# Tuning a nanobody against a RecQ-1-like helix-turn-helix protein

The target is a RecQ-1-like helix-turn-helix domain-containing protein from Flavobacteriia, possibly just one domain of it.

Target sequence: MSFKILIENCPLDDIAQAKGLTTNDLIKEMEQIVFSGTKLNLGYWVDEILDEDQQEELQDYFLQSDSDDIETASAAFDGDYEEEELRLYRIKFISEVAN

Starting nanobody, numbered sequentially along the chain: QVQLVESGGGLVQAGGSLRLSCAASGYTSINRRIGWFRQAPGKEREGVAAMNLIFETILYADSVKGRFTISRDKGKNTVYLQMDSLKPEDTATYYCAALGSKWRGWDADHWGQGTQVTVSS

Modelled complex:
Amino acid sequence: MSFKILIENCPLDDIAQAKGLTTNDLIKEMEQIVFSGTKLNLGYWVDEILDEDQQEELQDYFLQSDSDDIETASAAFDGDYEEEELRLYRIKFISEVAN
Amino acid sequence: QVQLVESGGGLVQAGGSLRLSCAASGYTSINRRIGWFRQAPGKEREGVAAMNLIFETILYADSVKGRFTISRDKGKNTVYLQMDSLKPEDTATYYCAALGSKWRGWDADHWGQGTQVTVSS
């Protein structure tokens, strides 16, 4: 099933439930898609979990960092962001910036 | 606007159990982090357990790990705190709260009115 068609205007956890997946599994699938070079429109979901200042902070981090590793990012922010929040933002970043 | 209503507090003997409930309403899909805090008389309010309802990730204070369990009923926007092996030092007012921007910092933006838990020795 293509994520490109289903993503808009649906809460992330409702989509995961409809697919029989945990939210974590859905994030893993989306990571595979963008890491392979495909774009995804995740703005709606990222806007639901991170405010504008947080997204600007994370954008600056990923633009400046030598690494996109989530454990490194989590440590850089002292655990203020959950790893799942960082993973979802990284998917958006890769989709918009690299792909 | 977020509204948080706690229930389930009471008096229990040491070694006993209680289950607290938090009914959450009035929030958008953005307010996803619900947790429990407690405050004993003369002490600072401290975080106990929290859950991100989208990711179902969970955070516990070290003092309650293995004894307390946070859970939720997805259909009812209700979060529970199952408290087992209760000790007199667990005596406190327990608050349901919506956490703010700092997950591990136990940052809370909105609070319920609290429910009293008293553990007798």

Every structure and effect described here comes from computer prediction rather than measurement.

Trial 1. The replacement is F55→E in the binder's CDR2, where the phenylalanine rests against target residues T23, I27, I49, E84 and E85. It leaves the predicted hold on the target looser than that of the starting design, which remains the template, the design on which new trials are built. The model cannot place the variant with confidence. A likely reason is that glutamate gives up the ring's contact with two isoleucines and brings a negative charge up to two target glutamates.

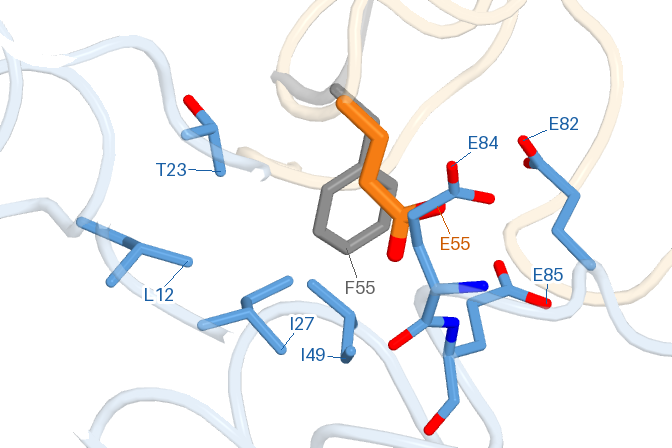
F55→E near target residues T23, I27, I49, E84 and E85, with the old side chain in gray, the new one in orange and the target's residues in blue. In every panel, a dashed line is a polar contact in that particular model; the description keeps to bonds found in a majority of the models.

Trial 2. S29→M lengthens a CDR1 side chain that touches the target's E48. The model expects binding to fall, so the serine stays. Methionine still touches E48 but finds no new partner, while the binder's framework residue K74 loses its hydrogen bond to the target's Q17. The extra bulk may nudge the binder without adding anything useful.

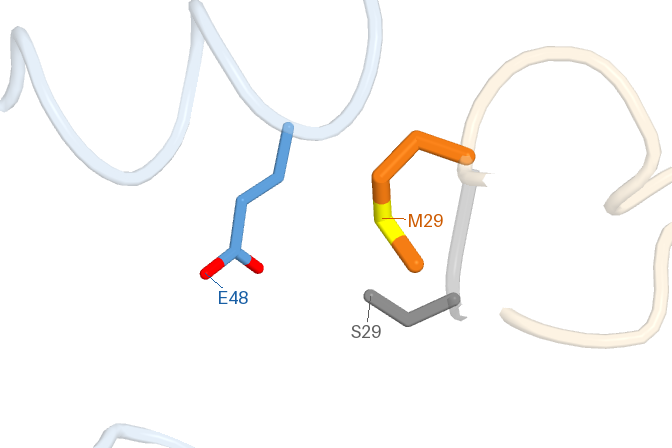
S29→M beside the target's E48.

Trial 3. S29→P + W103→G pairs the same CDR1 position with one in CDR3. The binder's W103 lies against the target's E82, and its backbone hydrogen-bonds to that of D80. With both replacements, the complex is predicted to be much less stable, and no reliable arrangement emerges. Proline restricts the backbone, while glycine frees it and removes a large ring. Either could unsettle its loop, and this trial cannot separate them.

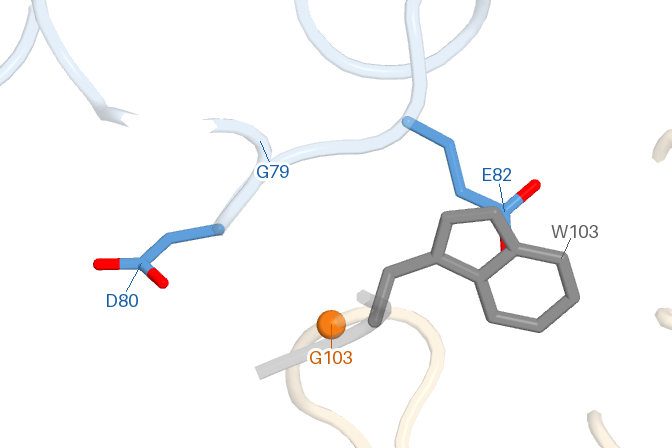
W103→G near target residues G79, D80 and E82.

Trial 4. K102→H + W103→E changes two CDR3 neighbors: the lysine that leans on the target's D80 and the tryptophan that meets D80 and E82. The pair leaves the modelled grip far looser than the template's, with the binder's position uncertain. Together they remove a positive charge and add a negative one opposite an acidic target loop, so repulsion is plausible, as is the cost of losing the ring.

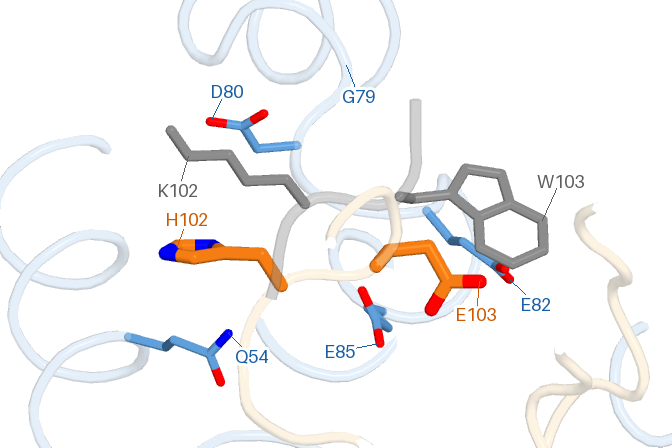
K102→H + W103→E near target residues Q54, D80, E82 and E85.

Trial 5. I54→L + S101→D alters CDR2 and CDR3. The binder's I54 contacts the target's L12 and makes a backbone hydrogen bond with T23, while S101 only grazes the target's Q54 and D80. The model expects binding to rise, and this variant becomes the template. L54 keeps the hydrogen bond and now sits against D13, T23 and I49. The binder's N31 gains contact with I49 and a hydrogen bond to E85, although F55 loses I49 and K74 loses both its salt bridge to D13 and its bond to Q17. D101 lands near the target's D51, a pairing of like charges that would not normally help. Leucine's different branching may let the binder settle more comfortably, but neither replacement is tested alone, so neither can claim the gain.

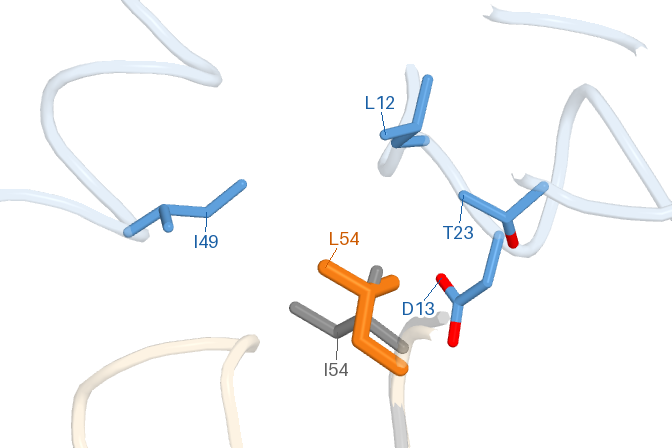
I54→L among target residues L12, D13, T23 and I49.

Trial 6. K102→Y + R104→Q replaces two basic CDR3 residues. K102 touches the target's D80, and R104 lies along G79, joined to it by a hydrogen bond between backbones. If the binder takes both, the computed complex is far less stable, and the template is kept. There is no dependable structure to inspect. Neither old residue forms a salt bridge, but their positive charges may still draw the loop toward this acidic stretch.

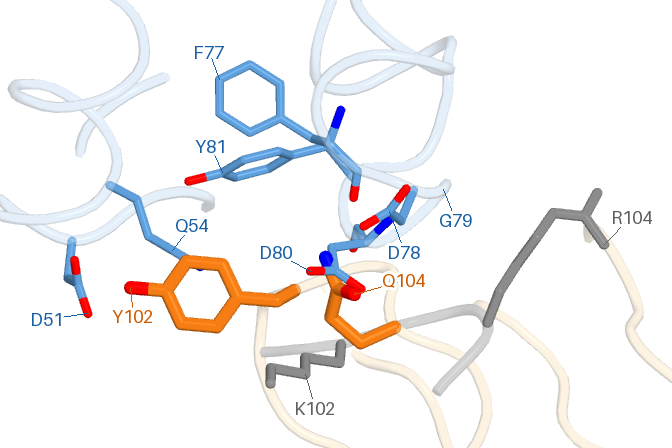
K102→Y + R104→Q near target residues D51, D78, G79 and D80.

Trial 7. R33→S + R104→I takes out two arginines. R33, in CDR1, forms salt bridges with the target's E82 and E85, while R104 adjoins G79. The predicted hold is much looser, and the model no longer settles on a way to dock the binder. Serine is too short to bridge the glutamates and has no charge to offer them, though isoleucine at 104 may share the blame.

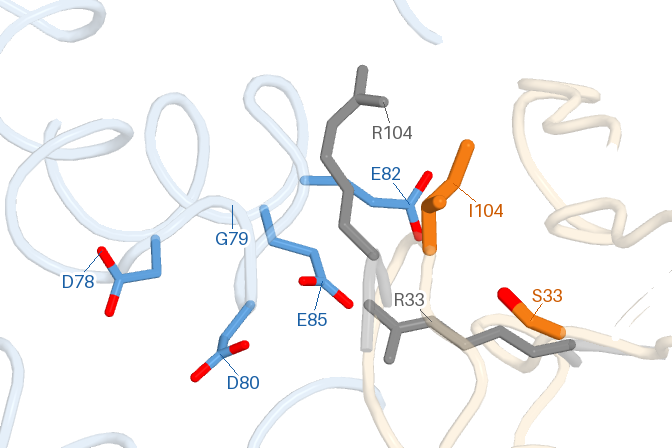
R33→S + R104→I near target residues G79, D80, E82 and E85.

Trial 8. W103→R acts alone on the CDR3 residue that touches the target's E82 and bonds to the backbone of D80. The model expects binding to fall sharply and offers no trustworthy placement. Arginine might seem a natural partner for two acids, and it can in principle make the same backbone bond. The result suggests that tryptophan's broad, rigid ring matters here, either by covering E82 or by holding the loop in shape.

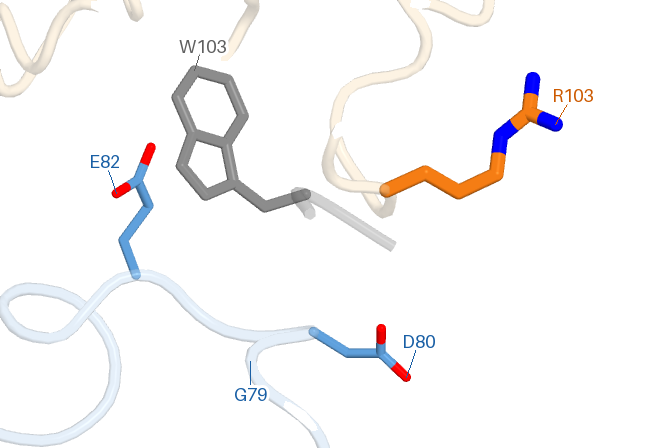
W103→R near target residues G79, D80 and E82.

Trial 9. T28→I changes a CDR1 residue that only brushes the target's E48. With isoleucine there, the complex is predicted to be much less stable, and the binder's location becomes unclear. So faint a contact does not explain so large a loss. The threonine's hydroxyl might support the loop's shape, but that is a guess.

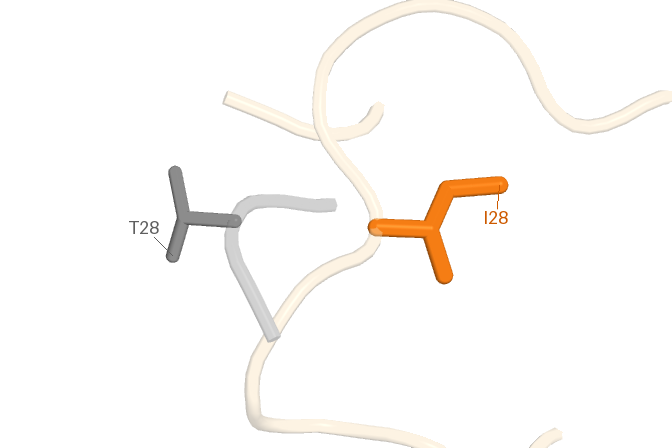
T28→I, with no target residue close enough to be drawn.

Trial 10. R33→F swaps only the arginine that pairs with the target's E82 and E85. It leaves the modelled hold far looser than the template's, without a convincing docked structure. This time the loss can be assigned to position 33. Phenylalanine offers bulk but neither charge nor hydrogen bond donors, and serine also lacked the charge in trial 7, so the two salt bridges are probably a main anchor.

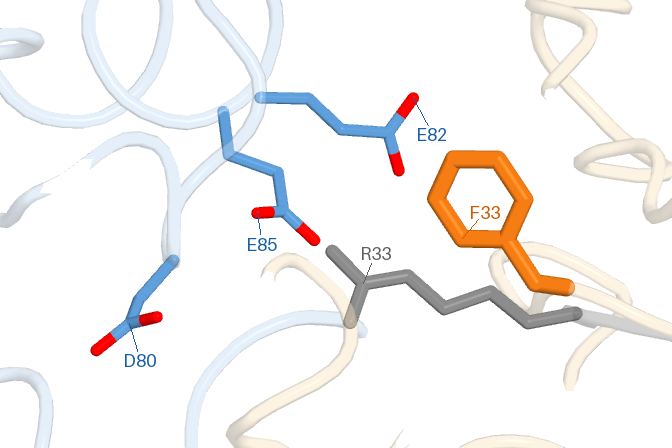
R33→F near target residues D80, E82 and E85.

Trial 11. L54→F + F55→K rewrites two adjacent CDR2 residues. In the template, L54 meets the target's D13, T23 and I49, and F55 meets T23, I27, E84 and E85. The model expects a steep fall in binding and cannot position the variant reliably. A ring may be too bulky at 54. Lysine at 55 would complement the nearby glutamates, but like glutamate in trial 1, it is probably a poor substitute for a flat nonpolar surface against I27.

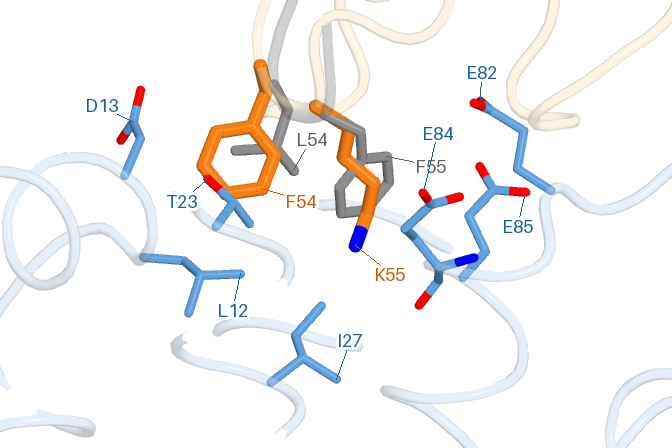
L54→F + F55→K near target residues D13, T23, I27, E84 and E85.

Trial 12. W103→K puts a flexible amine in place of the ring beside the target's D80 and E82. The resulting complex is computed to be far less stable, with no well-defined geometry. Lysine and arginine have now each lost as single replacements, in line with the paired trials involving glycine and glutamate. Positive charge apparently cannot stand in for tryptophan's shape, even on an acidic surface.

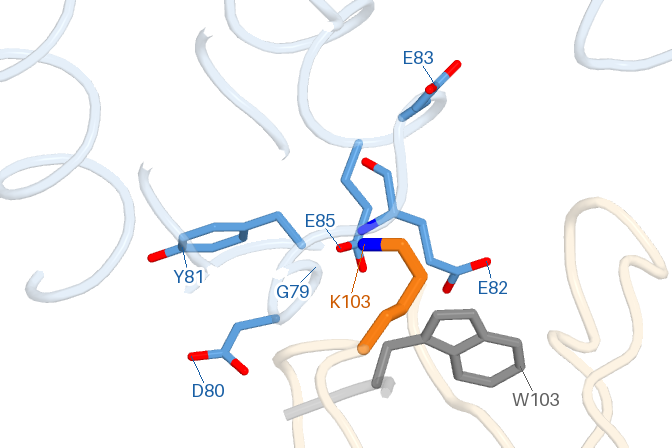
W103→K near target residues G79, D80, E82 and E85.

Trial 13. I30→L moves a methyl branch on a CDR1 residue that rests against the target's E48. It leaves the predicted hold tighter, and the variant becomes the new template. Leucine keeps the E48 contact and also reaches the target's P11. Because it branches one carbon farther from the backbone, it likely extends its nonpolar end toward the proline ring at no cost in size or charge.

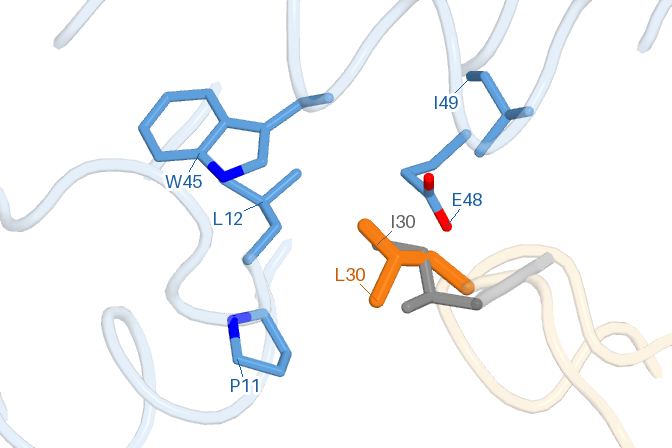
I30→L among target residues P11, W45, E48 and I49.

Trial 14. F55→L + K102→L installs leucine at a CDR2 position touching the target's T23, I27, E84 and E85, and at a CDR3 position touching D80. The model expects binding to drop far below the template's, and the docking is uncertain. Leucine keeps position 55 nonpolar but covers less area than a ring, and at 102 it removes a positive charge. Either change could be responsible.

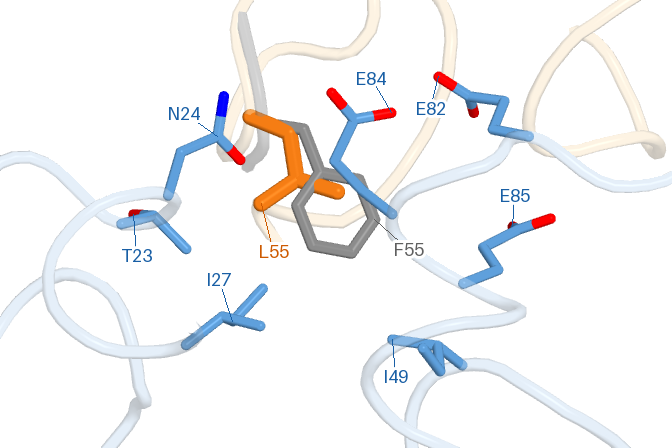
F55→L near target residues T23, I27, E84 and E85.

Trial 15. L30→R + L54→I changes the leucine against the target's P11 and E48, and restores isoleucine where L54 now contacts D13 and T23. With this pair, the predicted complex is much less stable and has no clear structure, so both leucines stay. The starting design docked with I54, which casts suspicion on arginine at 30, whose long charged chain may fit poorly beside P11. That inference is tentative, since the rest of the binder has changed too.

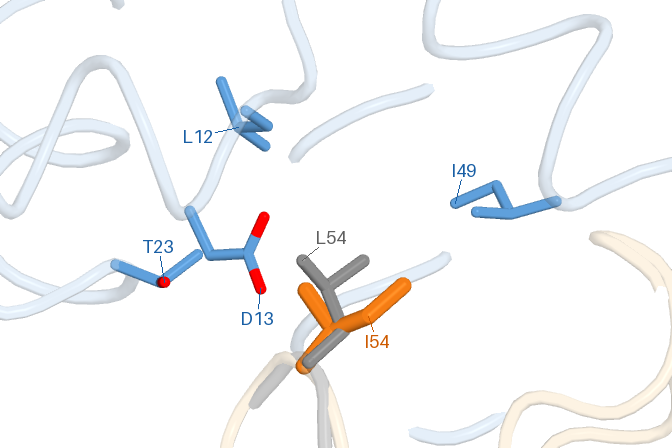
L54→I near target residues L12, D13, T23 and I49.

Trial 16. N52→F + L54→R alters two CDR2 residues: N52, which touches and hydrogen-bonds to the target's E82, and L54, beside D13 and T23. The pair leaves the expected hold far looser, and the model finds no credible fit. Phenylalanine cannot supply asparagine's side-chain hydrogen bond, and arginine may be too long for position 54 despite the nearby aspartate. Their separate effects are unknown.

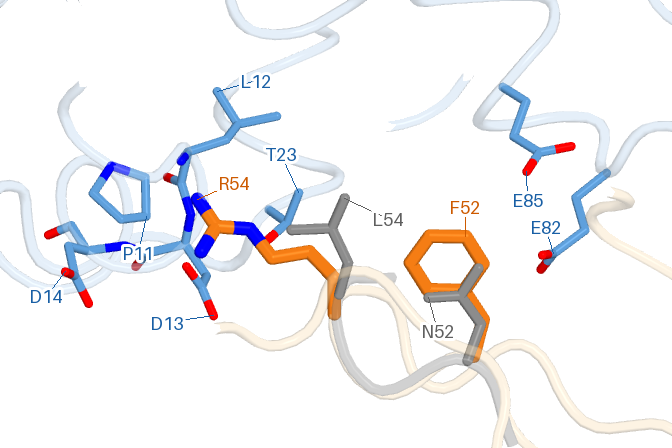
N52→F + L54→R near target residues L12, D13, T23 and E82.

The best design overall is the template from trial 13, carrying I30→L + I54→L + S101→D. It is predicted to bind far better than the starting nanobody, though the modelled interface is only moderately certain.

Final sequence: QVQLVESGGGLVQAGGSLRLSCAASGYTSLNRRIGWFRQAPGKEREGVAAMNLLFETILYADSVKGRFTISRDKGKNTVYLQMDSLKPEDTATYYCAALGDKWRGWDADHWGQGTQVTVSS

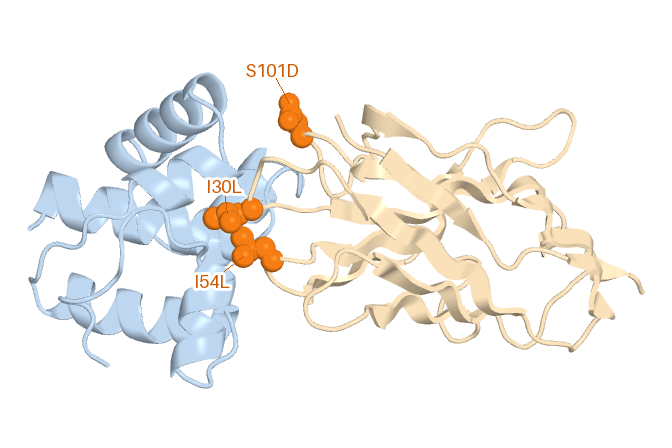
The whole final complex, with the target in pale blue, the binder in pale orange and the side chains that differ from the start as orange spheres.

The predictions favor a binder that meets this acidic target with well-placed positive charges and hydrogen bond donors. The target's E82 and E85 are central: the binder's R33 bridges both, N52 and T57 hydrogen-bond to E82, and N31 to E85. In the final design, the binder's R32 also pairs with the target's D13, rather than with E48 as at the start.

Around these contacts, shape appears to count. The model prefers leucine at binder position 30, against P11 and E48, and phenylalanine at 55, against T23 and I27. Leucine at 54 sits by D13 and T23, though its benefit is seen only together with D101. In CDR3, the predictions favor tryptophan at 103, with the backbones of 103 and 104 bonded to the target's D80 and G79. K102 and R104 seem worth keeping, although they are only ever replaced alongside other residues.

The changes to avoid, by these predictions, are removing the charge at 33, trading the rings at 55 or 103 for charged side chains, and putting isoleucine at 28 or methionine at 29. An acidic target does not reward positive charge everywhere, and both predicted gains come from replacements that change side-chain size very little.